# Antibody Fv mutations against a VapC family toxin

The target was a type II toxin-antitoxin system VapC family toxin from *Pyrococcus kukulkanii*.

Target sequence: MYDVNVFIYWLTSHPEFGKKAKMWIKRMERGGEYITSSLTLYEVAVIISGLVNKSLRDREFLEKTLTPLLEIQNLRIEPLLKQDFVNALSIAKKYKLDLEDSLHLSRGN

Starting Fv, numbered sequentially along each chain: VH: DVHLQESGPGLVKPSQSLSLTCYVTGYDLDKFPELTWIRQFPGNKLEWMGYINYFGIINYNPSLKNRISITRDTSKNQFFLKLNSVTAEDTASYYCAATKEIPSDAKEYWGQGTTLTVSS VL: QIVLTQSPAIMSASPGEKVTLTCSASSTVDTDLLYWYQQKPGSSPKLWIYSTSKLASGVPARFSGSGSGTSYSLTISSLEAEDGASYFCHQDYTYPDTFGGGTKLEIK

Modelled complex:
Amino acid sequence: MYDVNVFIYWLTSHPEFGKKAKMWIKRMERGGEYITSSLTLYEVAVIISGLVNKSLRDREFLEKTLTPLLEIQNLRIEPLLKQDFVNALSIAKKYKLDLEDSLHLSRGN
Amino acid sequence: DVHLQESGPGLVKPSQSLSLTCYVTGYDLDKFPELTWIRQFPGNKLEWMGYINYFGIINYNPSLKNRISITRDTSKNQFFLKLNSVTAEDTASYYCAATKEIPSDAKEYWGQGTTLTVSS
Amino acid sequence: QIVLTQSPAIMSASPGEKVTLTCSASSTVDTDLLYWYQQKPGSSPKLWIYSTSKLASGVPARFSGSGSGTSYSLTISSLEAEDGASYFCHQDYTYPDTFGGGTKLEIK
């Protein structure tokens, strides 16, 4: 349960996908261990800010957006490391992907 | 310590609009992930009417979407329901409800309800 | 939208009896997003069971919930006089949210 879209659909209460996203979040909190990247936090903030027309300088918006992600039980948020960017450059060149997709692939192996 | 209380006119004439206020104490309105209106008809049937989340994103029951408006005023710690063009079929008890826990959408906190009668 | 059917609308039972209330869905509901509410006359509904089988805070252990797919139930292992109320199932799996019609449980 670490796909960026799951968190977006959940937090925005998406009319089509929001309820399924909520189901995945509830299942994550029941048990197990789940991992996502700190890149996910940034991506969620950027995407939701555009959807609700809020600035990334708005501290109330950032707290509302990021606090729920930081408080998910059984979700570990792993830092981006220098090596992840080194790997992502190779992936972006080989598969002609943008930086965000390349970073996600570099973390996934 | 969370308390919700509905307030409204009690009686509304057909074709007019009903307006309800949910007064919230014991918790900041804008920290509830979801603020919901639910009504209960004579005969006990419950109907979810819609909600507003803490980003201000709103979802309405499709059966009401052309008549319903949900809004909030975080500075007053209140949220509101407006239902236009009412008929006798809108006679019901109206509840505001809230969810405090994420990711839960269980309706943990309910007001006491207020009865709205639509009658000539 | 998913229709939740609770039958019968009224059920009577005596203290000490085991009571099972049913909720049937018109299509599959996820167990994490199926809830039960208890409502006494003159009061608002109260969350009673969430995620099909988990008891809300303060709910006596004699209550339990079960089910999957389209078939769900609330069971009271040994009825007490205070359990007389209406019970509603609620699904939040498909938009829009829907409630069952309720079963009124009367104590003899």
């Amino acid at each position: 349960m670490y796909d960026v879209n799951v968190f977006i659909y959940w937090l925005t209460s998406h009319p089509e996908f929001g309820k399924k996203a909520k189901m995945w979040i509830k299942r994550m909190e029941r048990g197990g261990e789940y991992i996502t990247s700190s890149l996910t936090l940034y991506e969620v903030a950027v995407i939701i800010s555009g959807l609700v027309n809020k600035s990334l300088r708005d501290r109330e918006f950032l707290e509302k957006t990021l606090t729920p992600l930081l408080e998910i039980q059984n979700l570990r948020i792993e830092p981006l490391l220098k090596q992840d960017f080194v790997n992502a450059l190779s992936i972006a060149k080989k598969y002609k992907l943008d930086l965000e997709d390349s970073l996600h692939l570099s973390r996934g192996n | 310590d969370v308390h919700l209380q509905e307030s409204g006119p009690g009686l509304v004439k057909p074709s007019q609009s009903l307006s309800l206020t949910c007064y919230v104490t014991g918790y900041d309105l804008d920290k509830f992930p979801e603020l919901t209106w639910i009504r209960q008809f004579p005969g006990n049937k419950l109907e979810w009417m819609g909600y507003i989340n803490y980003f201000g994103i709103i979802n309405y029951n499709p059966s009401l979407k052309n008549r319903i408006s949900i809004t909030r005023d975080t500075s007053k710690n209140q949220f509101f329901l407006k239902l236009n063009s009412v008929t006798a079929e809108d006679t019901a008890s109206y509840y505001c409800a809230a969810t405090k826990e994420i990711p839960s959408d269980a309706k943990e906190y309910w007001g006491q309800g207020t009865t709205l009668t639509v009658s000539s | 939208q998913i229709v939740l059917t609770q039958s019968p609308a009224i059920m009577s039972a005596s203290p000490g009896e085991k009571v099972t209330l049913t909720c049937s869905a018109s299509s599959t509901v996820d167990t994490d997003l199926l809830y039960w509410y208890q409502q006494k006359p003159g009061s608002s509904p109260k969350l009673w069971i969430y995620s099909t089988s988990k008891l809300a805070s303060g709910v006596p252990a004699r209550f339990s919930g079960s089910g999957s797919g389209t078939s769900y139930s609330l069971t009271i292992s040994s009825l007490e006089a205070e359990d007389g109320a209406s019970y509603f199932c609620h699904q939040d799996y498909t938009y829009p949210d829907t409630f069952g019609g309720g079963t009124k449980l009367e104590i003899k």

All structures and outcomes described here were computed, and none was measured in an experiment.

## VL D32E and VL K54R

The first candidate, VL D32E in CDR-L1 with VL K54R in CDR-L2, was predicted to improve binding and became the running best. VL E32 kept the aspartate's salt bridge to target R30 and backbone hydrogen bond to K26, and added packing along the helix at M23, K26, R27 and R30. VL R54 packed on R30 despite their like charges. Longer side chains may have reached this helix better, though neither mutation was tested alone.

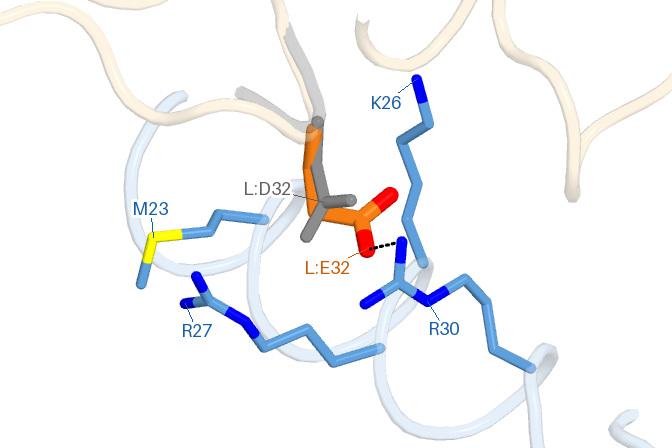
VL D32E beside target M23, K26, R27 and R30, with the old side chain gray, the new one orange and target residues blue. Only one of the repeated predictions is pictured each time, with dashes for its possible hydrogen bonds; some don't hold up in repeat predictions, and the text doesn't count them.

## VH P33K

VH P33K in CDR-H1 gave a better predicted binder and was carried forward. The proline had made no lasting contact. The lysine packed on target W10 and L11 and hydrogen-bonded to S13 and the W10 backbone, suggesting that a long chain with a donor tip suited this junction of helix and loop.

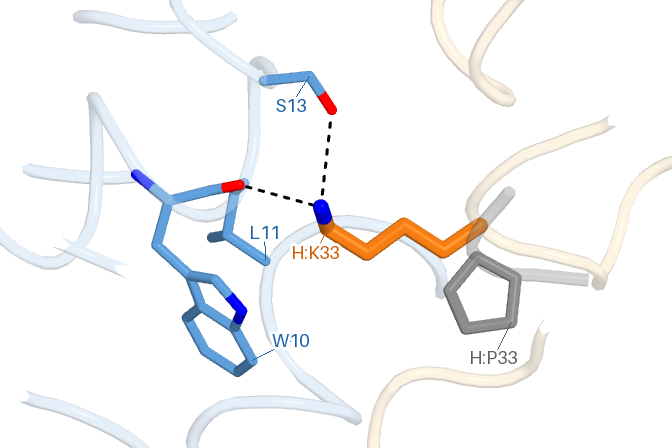
VH P33K with target W10, L11 and S13.

## VH I57H, VL L33D and VL R54D

Together, VH I57H, VL L33D and VL R54D were strongly disfavored by the calculation and were dropped. The aspartates formed salt bridges to target K26 and R30, but VL D33 lost the leucine's packing on K22 and K26. In CDR-H2, VH H57 gained a hydrogen bond to the T12 backbone while giving up V52. The new polar contacts apparently did not repay the lost nonpolar ones.

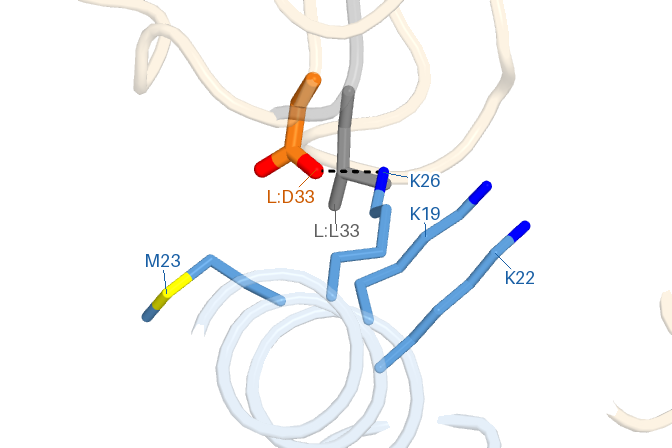
VL L33D with target K19, K22, M23 and K26.

## VH P103A, VH D105L and VL T31I

Combining VH P103A and VH D105L in CDR-H3 with VL T31I was predicted to tighten binding, and this candidate became the running best. None of the replaced residues had held a steady contact in the previous one. VH L105 packed on target K22 and K26, plausibly against their hydrocarbon stems, while VH A103 only grazed the target and VL I31 stayed clear. The pose shifted: VH I102 gained a backbone hydrogen bond to W10 and packing on L11, as VH K33 let go of W10. No mutation could be credited individually.

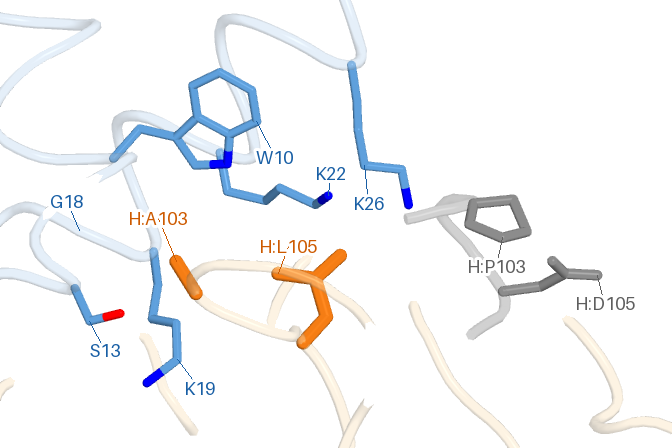
VH P103A and VH D105L near target W10, K22 and K26, with the old binder laid onto the new pose.

## VH A106T and VL Y95N

VH A106T with VL Y95N left predicted binding about the same, and neither was kept. VH T106 added a hydrogen bond to target K26, and position 95 in CDR-L3 traded packing on P15 and E16 for K19. In the shifted pose VH K33 regained W10 and VH I102 lost it, so gains and losses may have balanced.

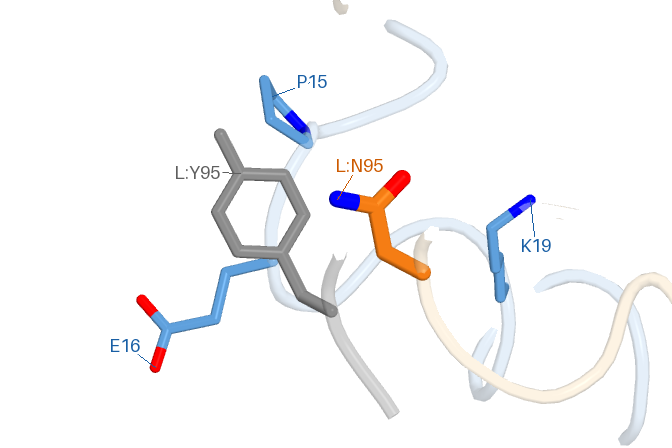
VL Y95N with target P15, E16 and K19.

## VH K31S, VH I102T and VL T94E

The calculation had no clear preference between the running best and a candidate carrying VH K31S, VH I102T and VL T94E, so the running best stood. VH T102 exchanged the isoleucine's hold on target W10, L11 and P68 for a backbone hydrogen bond to K26. VH S31 made no steady contact, and VL E94 only brushed K19. VH K33 returned to W10 as the pose moved, perhaps compensating.

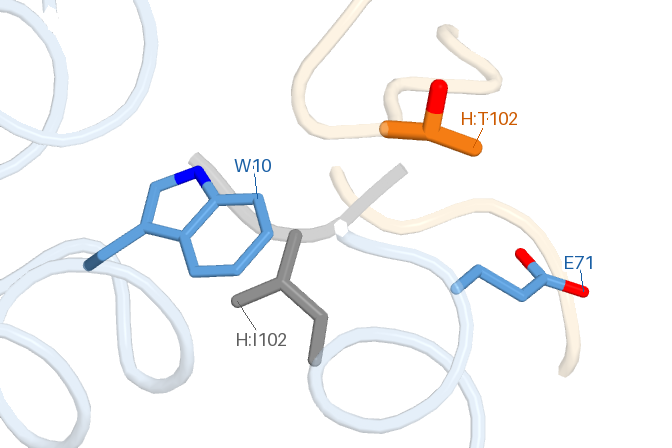
VH I102T near target W10 and E71, with the old binder laid onto the new pose.

## VH K31S

On its own, VH K31S in CDR-H1 was less likely to bind, by the model, and was discarded. Neither lysine nor serine steadily touched the target. The pose shifted and VH I102 left target W10, but that had also happened in candidates with unchanged predictions, so the contacts did not explain the result.

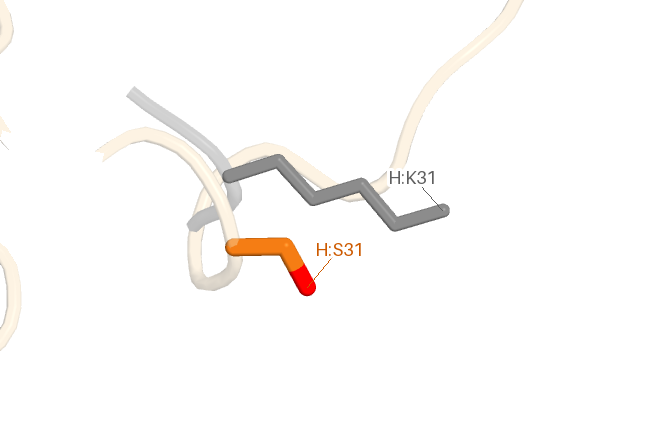
VH K31S, with no target residue close enough to be drawn.

## VH F55V

VH F55V in CDR-H2 produced a much poorer predicted binder and was rejected. The phenylalanine had packed among target L11, I48, V52, F61, K64 and T65, and with valine the model could not place the Fv reliably. A short, branched side chain probably could not fill this largely hydrophobic site between helices.

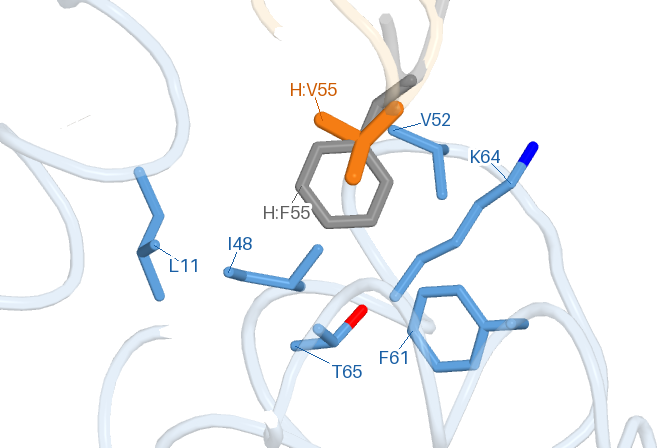
VH F55V with target L11, I48, V52, F61, K64 and T65.

## VH K31S and VH A106T

Pairing VH K31S with VH A106T was predicted to impair binding, and the running best was retained. VH S31 again had no steady partner, and VH T106 merely skimmed target K26. VH I102 lost W10 and L11 in a shifted pose. The outcome resembled that of VH K31S alone, with no sign of rescue by the threonine.

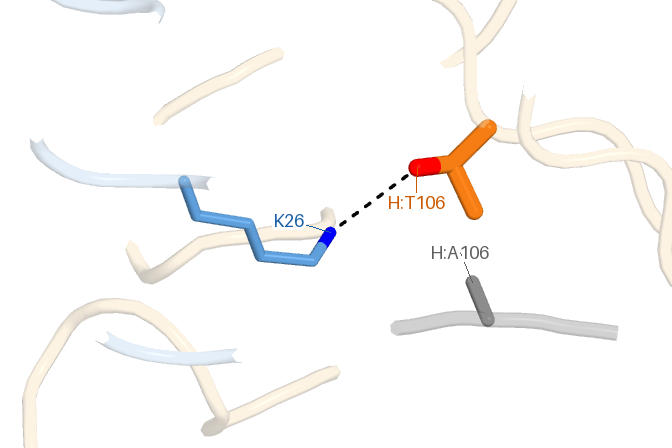
VH A106T beside target K26, with the old binder laid onto the new pose.

## VH Y54K and VL D92Y

With VH Y54K and VL D92Y, the Fv was far less likely to bind, by the model, and the pair was dropped. In the running best, VH Y54 in CDR-H2 had packed on and hydrogen-bonded to target K64, while VL D92 in CDR-L3 had formed a salt bridge with K19. No dependable pose emerged for the candidate. Putting a positive charge near K64 and removing the partner of K19 could each have hurt.

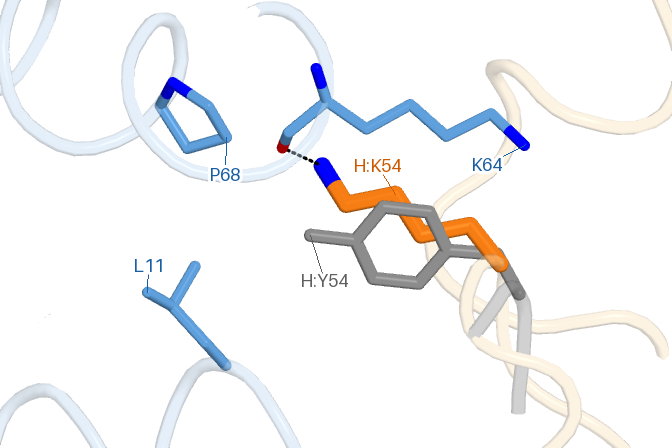
VH Y54K with target L11, K64 and P68.

## VH Y54W and VH E101Y

VH Y54W plus VH E101Y was predicted to bind much more weakly and was not kept. The tryptophan still packed on target K64 and reached P68 and the L11 backbone. In CDR-H3, VH Y101 replaced a salt bridge to K22 with contacts to W10 and E29. The pose moved and VH N53 lost its hydrogen bonds to L11 and S13, suggesting that the bulkier pair disturbed the fit.

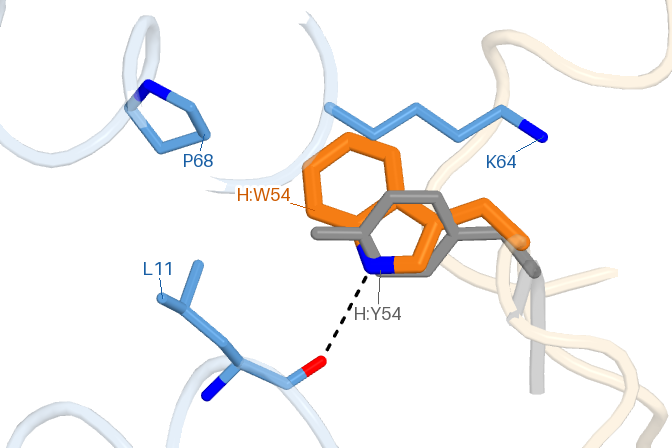
VH Y54W with target L11, K64 and P68.

## VL T94E

VL T94E in CDR-L3 made little difference to predicted binding and was not adopted. Neither residue engaged the target steadily, so the added charge had no partner. The one contact lost was the packing of VH Y51 on target S13.

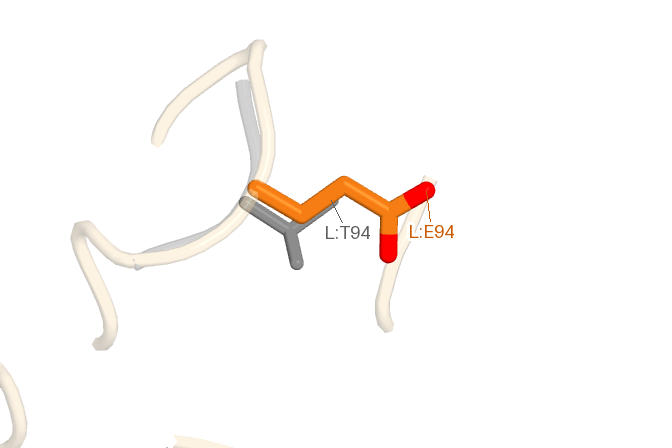
VL T94E, with no target residue near enough to be shown.

## VH I57Y, VH A103Y and VL Y93V

The candidate with VH I57Y, VH A103Y and VL Y93V was heavily disfavored by the calculation and was set aside. VH Y57 preserved packing on target T12 and V52, but VL V93 lost K20. VH Y103 reached K26, E29, E71 and I72 in a shifted pose that broke CDR-H2 contacts with S13 and P15. The new contacts may have come at the expense of that loop.

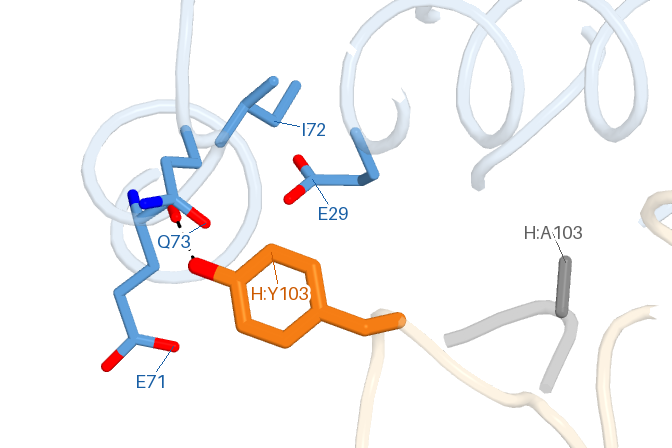
VH A103Y with target E29, E71, I72 and Q73, the old binder laid onto the new pose.

## VH I57Y and VH A103V

VH I57Y with VH A103V was a poorer predicted binder, leaving the running best in place. VH Y57 again matched the isoleucine's contacts, and VH V103 packed on target E29. The pose shift cost the VH E101 salt bridge to K22 and the hydrogen bonds from VH Y51 to S13 and VH I102 to W10. Extra bulk at either mutated position could have been responsible.

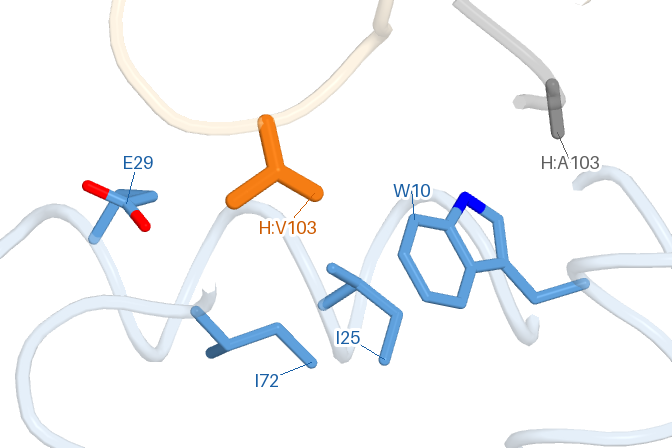
VH A103V with target W10, I25, E29 and I72, the old binder laid onto the new pose.

## VH Y54Q and VL Y95N

The combination of VH Y54Q and VL Y95N was predicted to bind more weakly and was dropped. Glutamine kept the hydrogen bonds to target K64 but not the ring's packing, and VL N95 left P15 and E16 as the pose shifted. Since VL Y95N had appeared in a neutral candidate, VH Y54Q was the likelier cause.

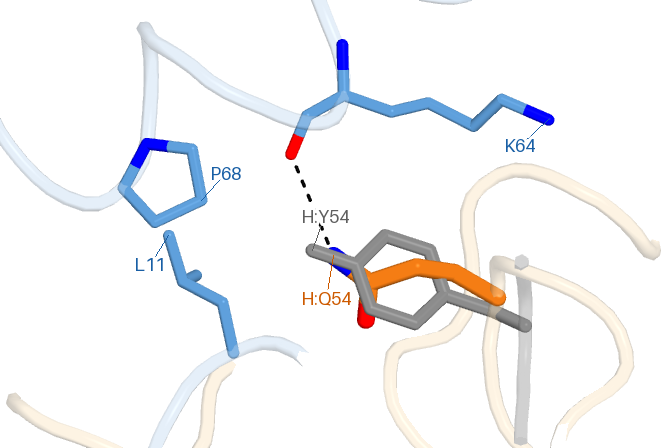
VH Y54Q with target L11, K64 and P68.

## VH Y54Q and VH I102T

VH Y54Q alongside VH I102T was predicted to impair binding severely, and neither was carried forward. VH Q54 held target K64 only through a backbone hydrogen bond, and VH T102 scarcely reached W10 and E71. The pose shifted, with VH N53 losing L11 and S13. Removing both packing side chains probably left this region poorly anchored.

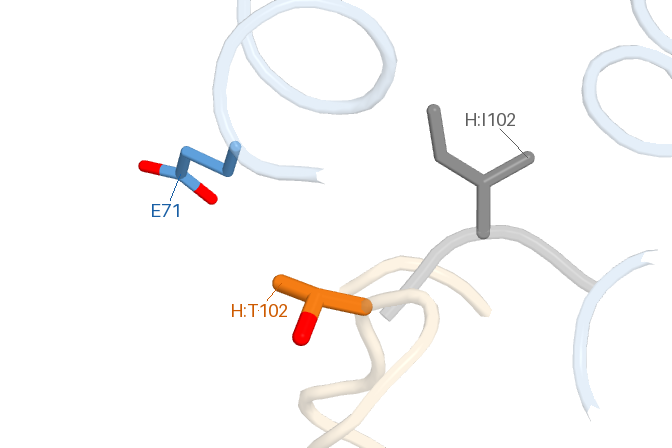
VH I102T near target E71, with the old binder laid onto the new pose.

## VH Y51V, VH Y54F and VH F55L

VH Y51V, VH Y54F and VH F55L, all in CDR-H2, were together disfavored by the calculation and were not kept. VH V51 lost target S13, and VH F54 packed on L11, K64 and P68 without the tyrosine's hydrogen bonds. In the shifted pose VH L55 retained only L11 and I48, consistent with a smaller side chain underfilling the site.

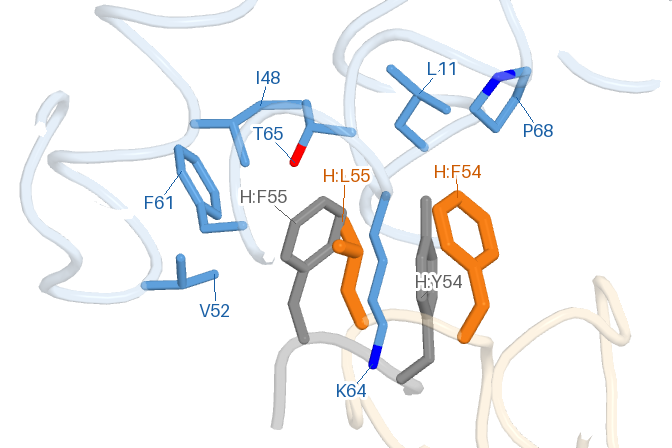
VH F55L and VH Y54F with target L11, I48, V52, F61, K64, T65 and P68.

## The final design and what the predictions favored

The best design overall carried VH P33K, P103A and D105L with VL T31I, D32E and K54R. It was a far better predicted binder than the start, with moderate confidence in its modelled interface.

Final Fv: VH: DVHLQESGPGLVKPSQSLSLTCYVTGYDLDKFKELTWIRQFPGNKLEWMGYINYFGIINYNPSLKNRISITRDTSKNQFFLKLNSVTAEDTASYYCAATKEIASLAKEYWGQGTTLTVSS VL: QIVLTQSPAIMSASPGEKVTLTCSASSTVDIELLYWYQQKPGSSPKLWIYSTSRLASGVPARFSGSGSGTSYSLTISSLEAEDGASYFCHQDYTYPDTFGGGTKLEIK

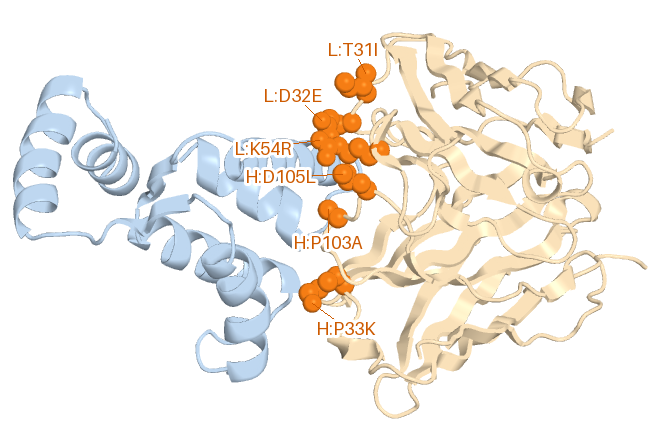
The final complex, with the target pale blue, the binder pale orange and side chains that differ from the start as orange spheres.

The predictions favored a large aromatic at VH 55, filling the site around target L11, I48, V52 and F61. Nearby, they favored keeping VH Y54 against K64, although it was never mutated alone, and VH I57 on T12 and V52. VH Y51, N53 and N59 supplied hydrogen bonds around L11 and S13. Lysine was favored over proline at VH 33, though its contacts did not persist in the final pose.

The basic helix from target K19 to R30 was best met by a mix of acids and nonpolar side chains. VL D92, VH E101, VL D30 and VL E32 paired with K19, K22, R27 and R30 respectively, while VL L33 and VH L105 packed along the helix. In CDR-H3, the favored arrangement had VH I102 on target W10, L11 and P68, with a small residue at VH 103.

The predictions argued against shrinking VH F55 and, for unclear reasons, against VH K31S. With less certainty, because the mutations came in groups, they disfavored replacing VH Y54, enlarging VH 57 and 103 together, and trading nonpolar packing for extra salt bridges.